Scientist: The target is an acyl carrier protein from Rhodobacterales, and its site mixes greasy helical side chains with charged ones. How does a nanobody cover the first kind while accommodating the second?

The target sequence is: MTATTEALTLDRMRADIAEALDLGPEEVPVDEHLGDLGLDSIALIRLLVGWENIQPSLPSSKLYECETLEEFWQIAKAAQ

The starting nanobody is: EVQLQASGGGFVQPGGSLRLSCAASGYTSSLDNVGWFRQAPGKEREFVSAIIDDGEEETYYADSVKGRFTISRDNSKNTVYLQMNSLRAEDTATYYCAPLGNIPLSRLLRNYDYWGQGTQVTVSS

The two are predicted to dock like this:
């Protein structure tokens, strides 16, 4: 295998966000504004650090502008 | 309320270095979670670097500065520093520091109520 670790999946990103918010994964829809669900700047930075460790190809600078799971996923997917 | 003041900007040639400082005015607790941001004229404010302390110190960098900038904290001076090396023309901007916490990063980047004065960094030959 040429990959160093698993690439990110939508389900993994949803689960990580849900854990950061103390929610179930079903409570994190792809199109909900995550700030409205309580995701703050520290939690977001931690998520991005963890995701970069999983998938080093992430363009992390673009992820700081995202507001929804769908946006995060599309950027991660495009960089695979 | 806590206000953070960025200082240490100036004029520098490409390839040069500067160290910016971020200190609290009226803040009595440590600078646990601090982010650096920058804004060039006509552009939106963008994330540069962060230092986060929740028992272990973590540092984070935007791709555009990774390997060139280093964020650090001196708890004895209650100050966060941004060491900027190998500066390029595209690093020209006003640099700001802000506390990180209870608002989403995207809203912090769009909401100037949380920002003190910035410090100007100009990189030109």
């Amino acid at each position: 295998m040429t990959a160093t670790t698993e690439a990110l999946t939508l389900d993994r990103m949803r689960a990580d966000i849900a854990e950061a918010l103390d929610l179930g994964p079903e409570e994190v829809p792809v199109d909900e504004h995550l700030g409205d669900l309580g995701l703050d700047s520290i939690a977001l930075i931690r998520l991005l650090v963890g995701w970069e460790n999983i998938q080093p190809s992430l363009p992390s600078s673009k992820l700081y502008e995202c507001e929804t799971l769908e946006e995060f996923w599309q950027i991660a997917k495009a960089a695979q | 309320e806590v206000q953070l003041q960025a200082s240490g900007g100036g004029f520098v040639q490409p390839g040069g270095s500067l160290r910016l400082s971020c200190a609290a005015s009226g803040y009595t607790s440590s600078l646990d979670n601090v982010g650096w941001f920058r804004q060039a004229p006509g552009k939106e404010r963008e994330f540069v670097s962060a230092i986060i302390d929740d028992g272990e110190e973590e540092t984070y960098y935007a791709d555009s500065v990774k390997g060139r900038f280093t964020i650090s904290r001196d708890n004895s001076k209650n100050t966060v520093y941004l060491q900027m090396n190998s500066l390029r023309a595209e690093d020209t901007a006003t640099y700001y520091c802000a506390p990180l916490g209870n608002i989403p990063l995207s809203r912090l980047l769009r909401n100037y109520d949380y920002w003190g004065q910035g410090t100007q960094v100009t990189v030109s030959s």

Colleague: We can compare each candidate with the reference, the best design so far. All structures and outcomes here are computed, not measured. Numbering runs sequentially along each chain, without an antibody scheme.

Scientist: What does L100->S/N102->K do in the binder's CDR3? L100 rests on target I45, and N102 grazes target D40.

Colleague: It ranks worse, and no reliable binding mode is predicted. Losing a hydrophobic contact may hurt, but either change could be responsible.

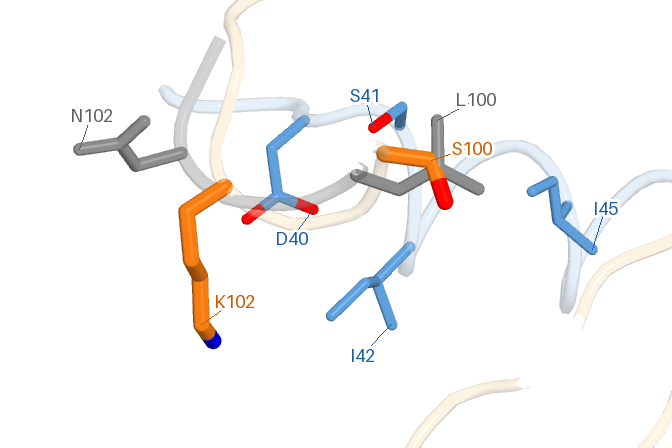
L100->S/N102->K near target D40, S41, I42 and I45, with old side chains gray, new ones orange and target residues blue. Here and below, any dashes link polar atoms that lie close in one sampled model; the text goes by what most predictions agree on, which may be fewer bonds.

Scientist: And N33->S/S106->A? N33 in CDR1 lies against target I42, and S106 in CDR3 against target E67.

Colleague: The ranking holds about level, so the reference stays. Both contacts survive, suggesting that small substitutes suffice.

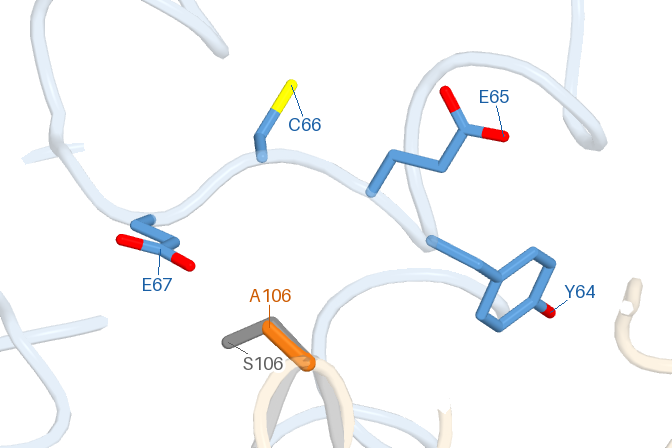
S106->A beside target Y64, E65, C66 and E67.

Scientist: What about G101->Y/S106->W? G101 in CDR3 hydrogen-bonds through its backbone to target S41, and S106 meets target E67.

Colleague: It ranks about the same and is set aside. Y101 loses those bonds, only brushing target D40 and S41, while W106 adds contact with target G35. Loss and gain may cancel.

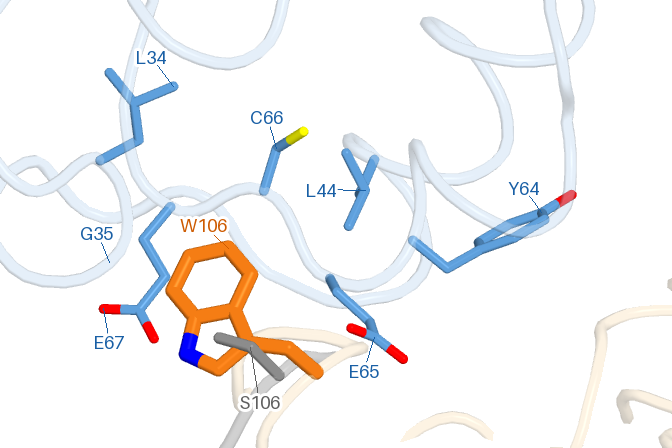
S106->W near target G35, Y64, E65 and E67.

Scientist: Take E56->Y/I103->L. E56 in CDR2 has no consistent partner, while I103's backbone in CDR3 bonds to target S41.

Colleague: This ranks better and becomes the reference. Y56 hydrogen-bonds through its backbone to target R46, and L103 keeps the main-chain pairing with S41. The new bond may help, though neither change is isolated.

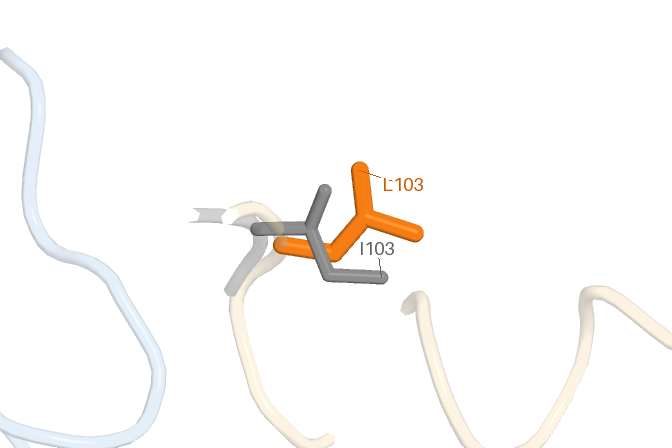
I103->L, with no target residue near enough to draw.

Scientist: How about S106->H/L109->K in CDR3? S106 now rests on target E65, which L109 just reaches.

Colleague: That ranks worse, although K109 forms a salt bridge with E65 and H106 lies against target E67. An exposed ion pair may not repay the cost of shedding water.

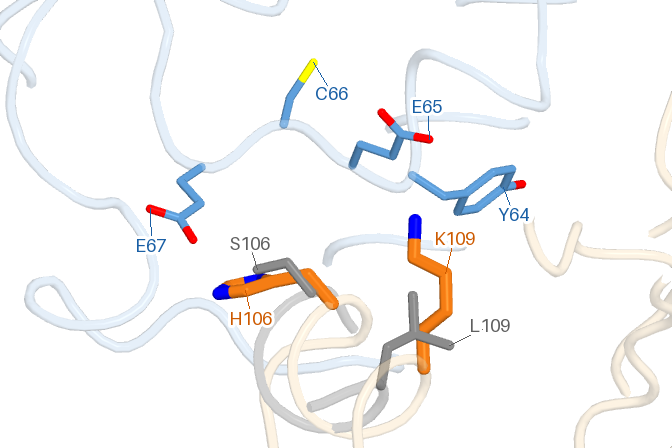
S106->H/L109->K beside target Y64, E65 and E67.

Scientist: And P104->F/L109->F? P104 in CDR3 sits on target G35, and L109 skims target E65.

Colleague: The rank hardly moves, so neither is kept. F104 spreads over target H33, L34, G35, L39, L44 and E67, while F109 grazes target Y64. The contacts don't explain why wider coverage brings no gain.

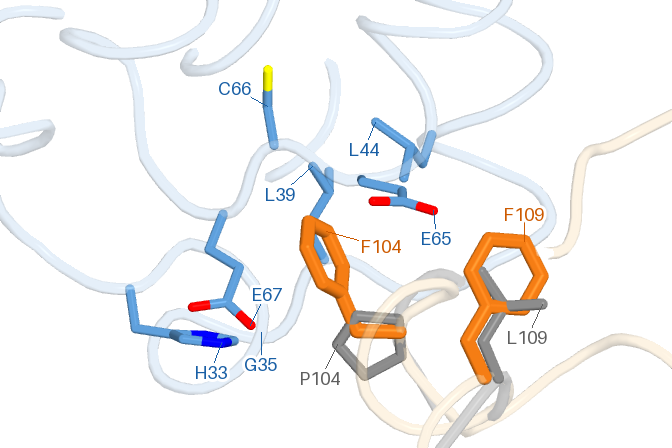
P104->F/L109->F near target H33, G35, L39, L44 and E65.

Scientist: What of G55->S/S106->D? G55 in CDR2 has no regular contact, and S106 leans on target E65.

Colleague: It ranks better, and both carry forward. S55 barely reaches target R46, and D106 sits near the like charge of target E67. The benefit may be indirect: framework D63 leaves the repulsive target E52 for target P59, and framework K66 bonds to target S60.

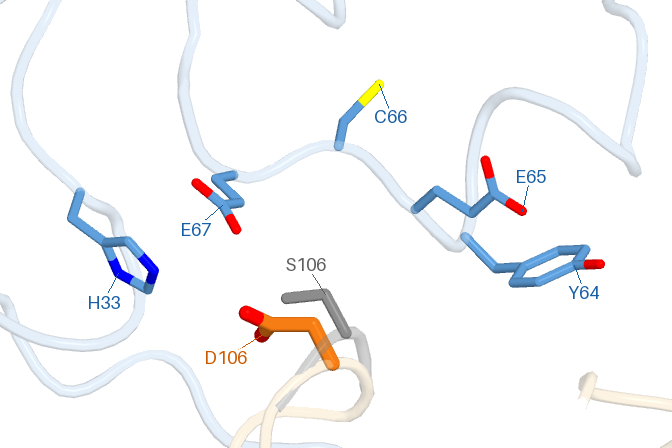
S106->D near target H33, Y64, E65 and E67.

Scientist: Consider I52->E in CDR2. The isoleucine covers target I42, I45 and R46.

Colleague: The candidate ranks worse. The glutamate still touches I42 and pairs with R46, but I45 contact goes, as does binder D54's salt bridge to R46. It apparently trades hydrophobic packing for a bridge that merely replaces another.

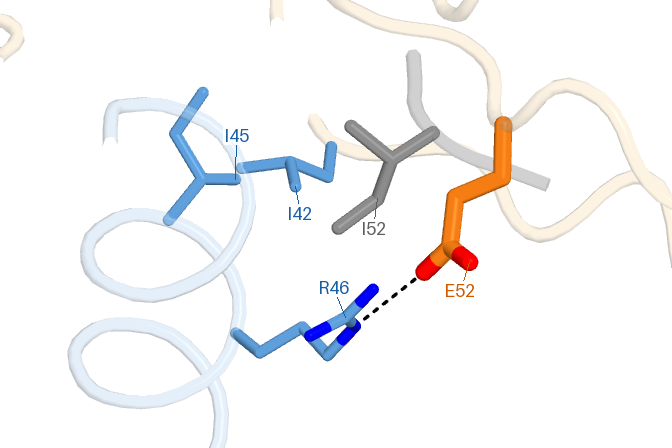
I52->E facing target I42, I45 and R46.

Scientist: And I52->V/S55->T? I52 spans those same residues, and S55 brushes target R46.

Colleague: Far worse is how that ranks. V52 reaches only target I42, and T55 has no lasting contact. Valine may be too short, though the threonine could contribute.

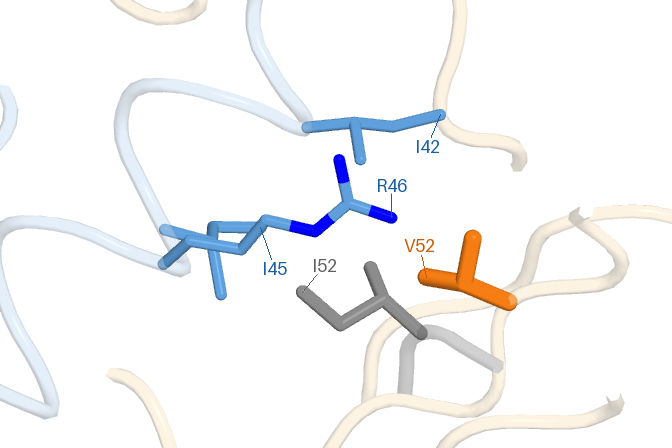
I52->V facing target I42, I45 and R46.

Scientist: What happens with N33->W/P104->T? N33 touches target I42, and P104 target G35.

Colleague: It ranks far worse, with no dependable placement predicted. Tryptophan may crowd I42, or threonine may alter the loop; the two can't be separated.

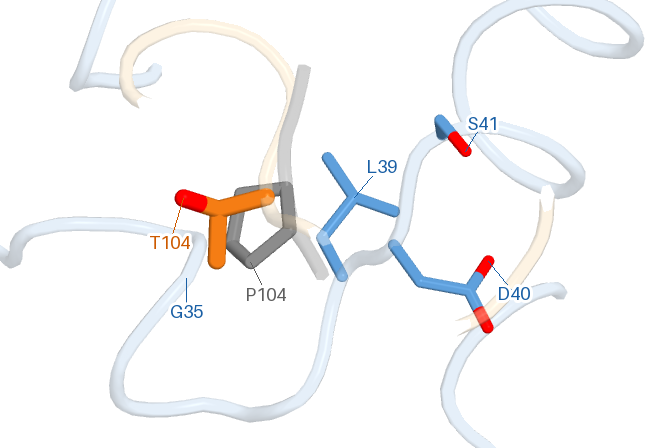
P104->T near target G35, L39, D40 and S41.

Scientist: How does L103->P fare? L103's backbone hydrogen-bonds to target S41.

Colleague: It ranks worse. P103 loses those bonds and scarcely meets S41. Proline has no amide hydrogen and restricts the backbone, which probably spoils the pairing.

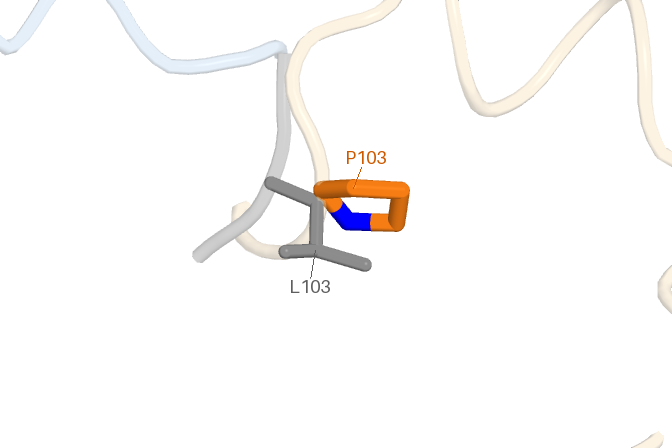
L103->P, with no target residue within drawing range.

Scientist: And P104->M, where the proline sits on target G35?

Colleague: That ranks far better, giving a new reference. M104 covers target H33, L34, G35, L39 and D40, and framework F47 gains a backbone hydrogen bond to target Y64. A long, flexible, nonpolar chain plausibly molds to this patch. Phenylalanine also reached widely, so fit may matter more than area.

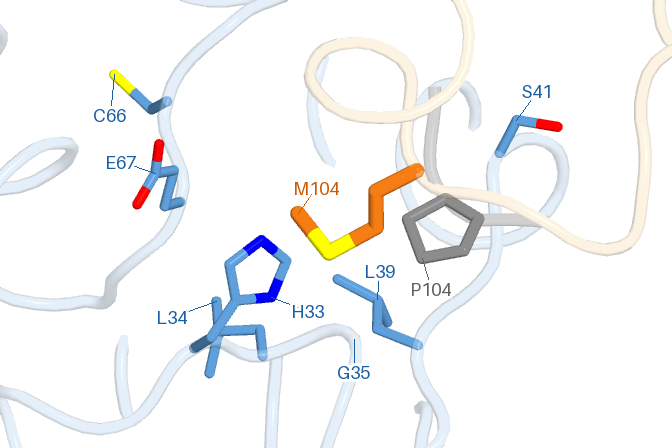
P104->M near target H33, L34, G35 and L39.

Scientist: Take I52->T/D53->E in CDR2. I52 lies across target I42, I45 and R46, and D53 grazes R46.

Colleague: The pair ranks far worse. Neither new residue holds a contact, and binder Y56 lets go of R46. Threonine is probably too small and polar, consistent with the other substitutes for I52.

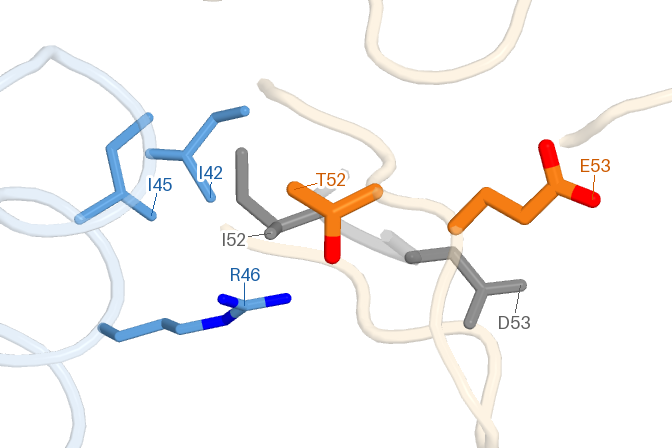
I52->T/D53->E near target I42, I45 and R46.

Scientist: What about L100->F/L103->Y? L100 now rests on target S41, to which L103's backbone bonds.

Colleague: This ranks far worse. F100 reaches target S41, I42 and I45, and Y103 keeps the backbone bonds, but binder A50 and I52 lose I45. The added bulk may displace existing packing.

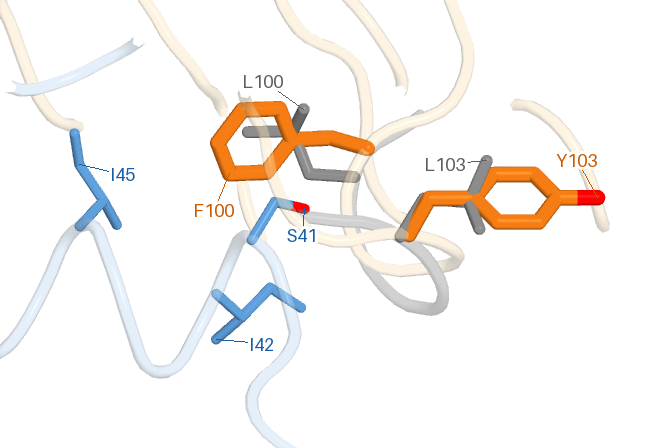
L100->F/L103->Y near target S41, I42 and I45.

Scientist: And A50->V/E58->W in CDR2? A50 touches target I45, while E58 salt-bridges to target R46 and contacts target V49.

Colleague: They rank far worse. V50 keeps I45, and W58 lies on I45 and R46, but the bridge is gone and binder F47 and I52 lose I45. Crowding and lost charge pairing are both plausible causes.

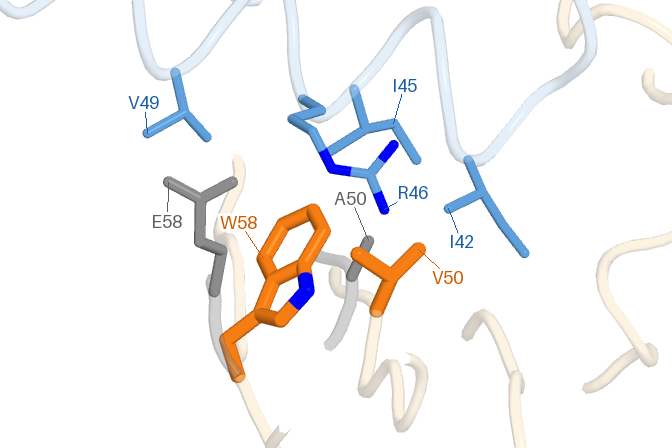
A50->V/E58->W near target I42, I45, R46 and V49.

Scientist: How about A50->L/L109->E? A50 meets target I45, and L109 now leans on target Y64.

Colleague: The result ranks far worse, and the binder shifts position. L50 touches target I42 and I45 while binder I52 loses I45 and R46, and E109 approaches the negative target E65. Bulk, repulsion or both may be responsible.

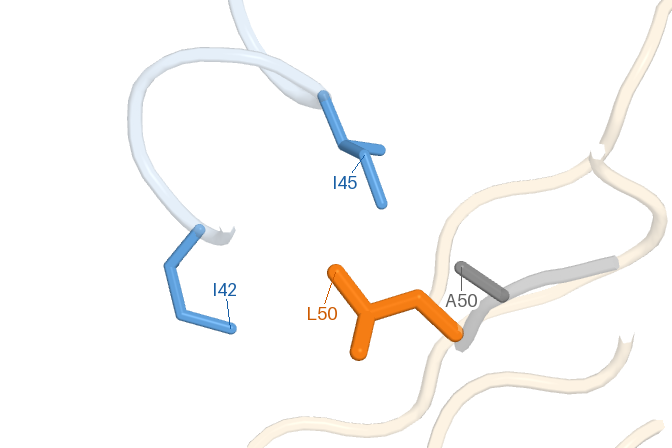
A50->L beside target I42 and I45.

Scientist: Consider Y56->G/M104->F. Y56 lies against target R46 and bonds to it, and M104 covers the patch around target G35.

Colleague: It ranks far worse. G56 loses contact, and binder E58's bridge to R46 disappears. F104 covers much of the same patch, so loosening around R46 is a likely cause, though the ring may also fit less well.

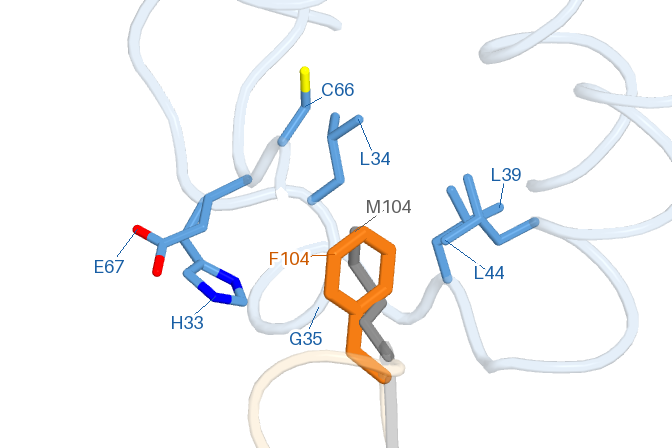
M104->F near target H33, L34, G35, L39 and L44.

Scientist: What does D54->Y/S55->G do in CDR2? D54 forms a salt bridge with target R46, which S55 brushes.

Colleague: That ranks far worse. Y54 hydrogen-bonds to R46 and lies against it, but G55 makes no contact and binder Y56 loses R46. A neutral ring may be a poor substitute for the charge, and glycine may loosen the loop.

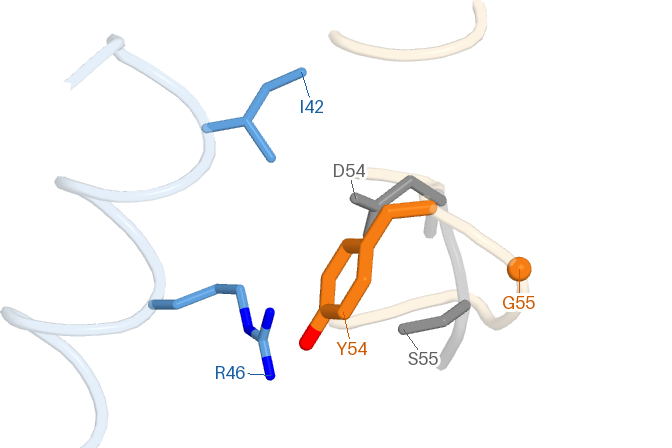
D54->Y/S55->G near target I42 and R46.

Scientist: And R107->F in CDR3? The arginine salt-bridges to target D36, and both touches and hydrogen-bonds to target H33.

Colleague: Alone, this change ranks far worse. F107 finds no stable partner, presumably because it offers neither charge nor a hydrogen-bonding side chain.

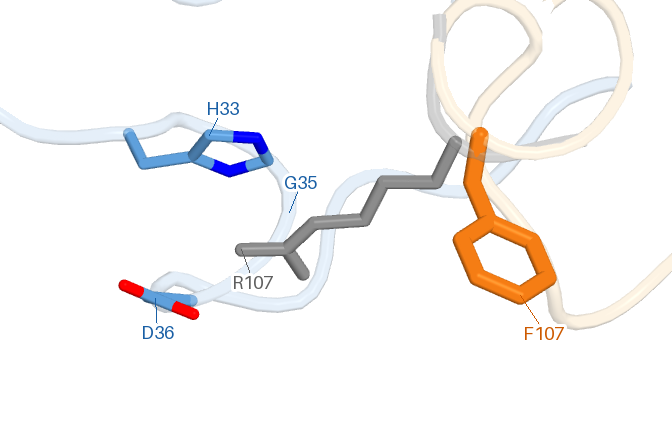
R107->F near target H33, G35 and D36.

Scientist: Which design comes out best overall?

Colleague: The one carrying G55->S/E56->Y/I103->L/P104->M/S106->D. It ranks far better than the start, with a confidently predicted interface.

Its sequence is: EVQLQASGGGFVQPGGSLRLSCAASGYTSSLDNVGWFRQAPGKEREFVSAIIDDSYEETYYADSVKGRFTISRDNSKNTVYLQMNSLRAEDTATYYCAPLGNLMLDRLLRNYDYWGQGTQVTVSS

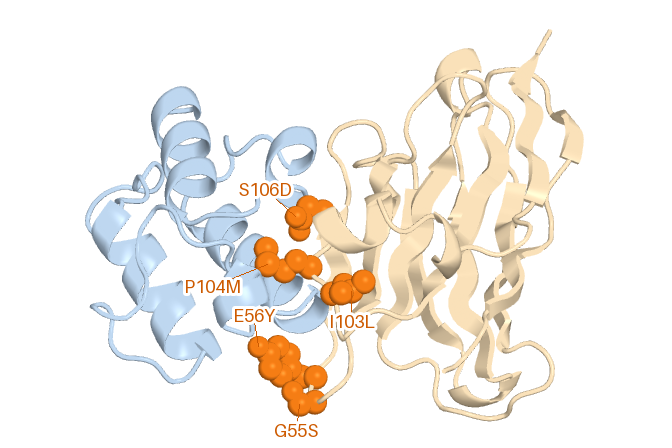
The whole final complex, with the target pale blue, the binder pale orange and side chains that differ from the start as orange spheres.

Scientist: So what does this target want from a binder?

Colleague: The predictions favor snug nonpolar cover over target I42 and I45, from binder I52 and a small A50, with framework F47 and Y60 alongside. They favor flexible M104 around target G35, L105 against target L44 and Y64, and a backbone at binder 103 free to bond with target S41.

Among polar contacts, they favor binder D54, E58 and Y56 around target R46, and binder R107 against target D36 and H33. Binder 106 appears more tolerant. The evidence is clearest for I52, L103, M104 and R107, where single changes isolate the effect.

They disfavor shortening binder 52 or making it polar, proline at 103, and an aromatic in place of R107. Paired changes also caution against bulk at binder 50, 58 or 100 and charge at 109. A new salt bridge or wider contact appears to offer little when it displaces existing interactions.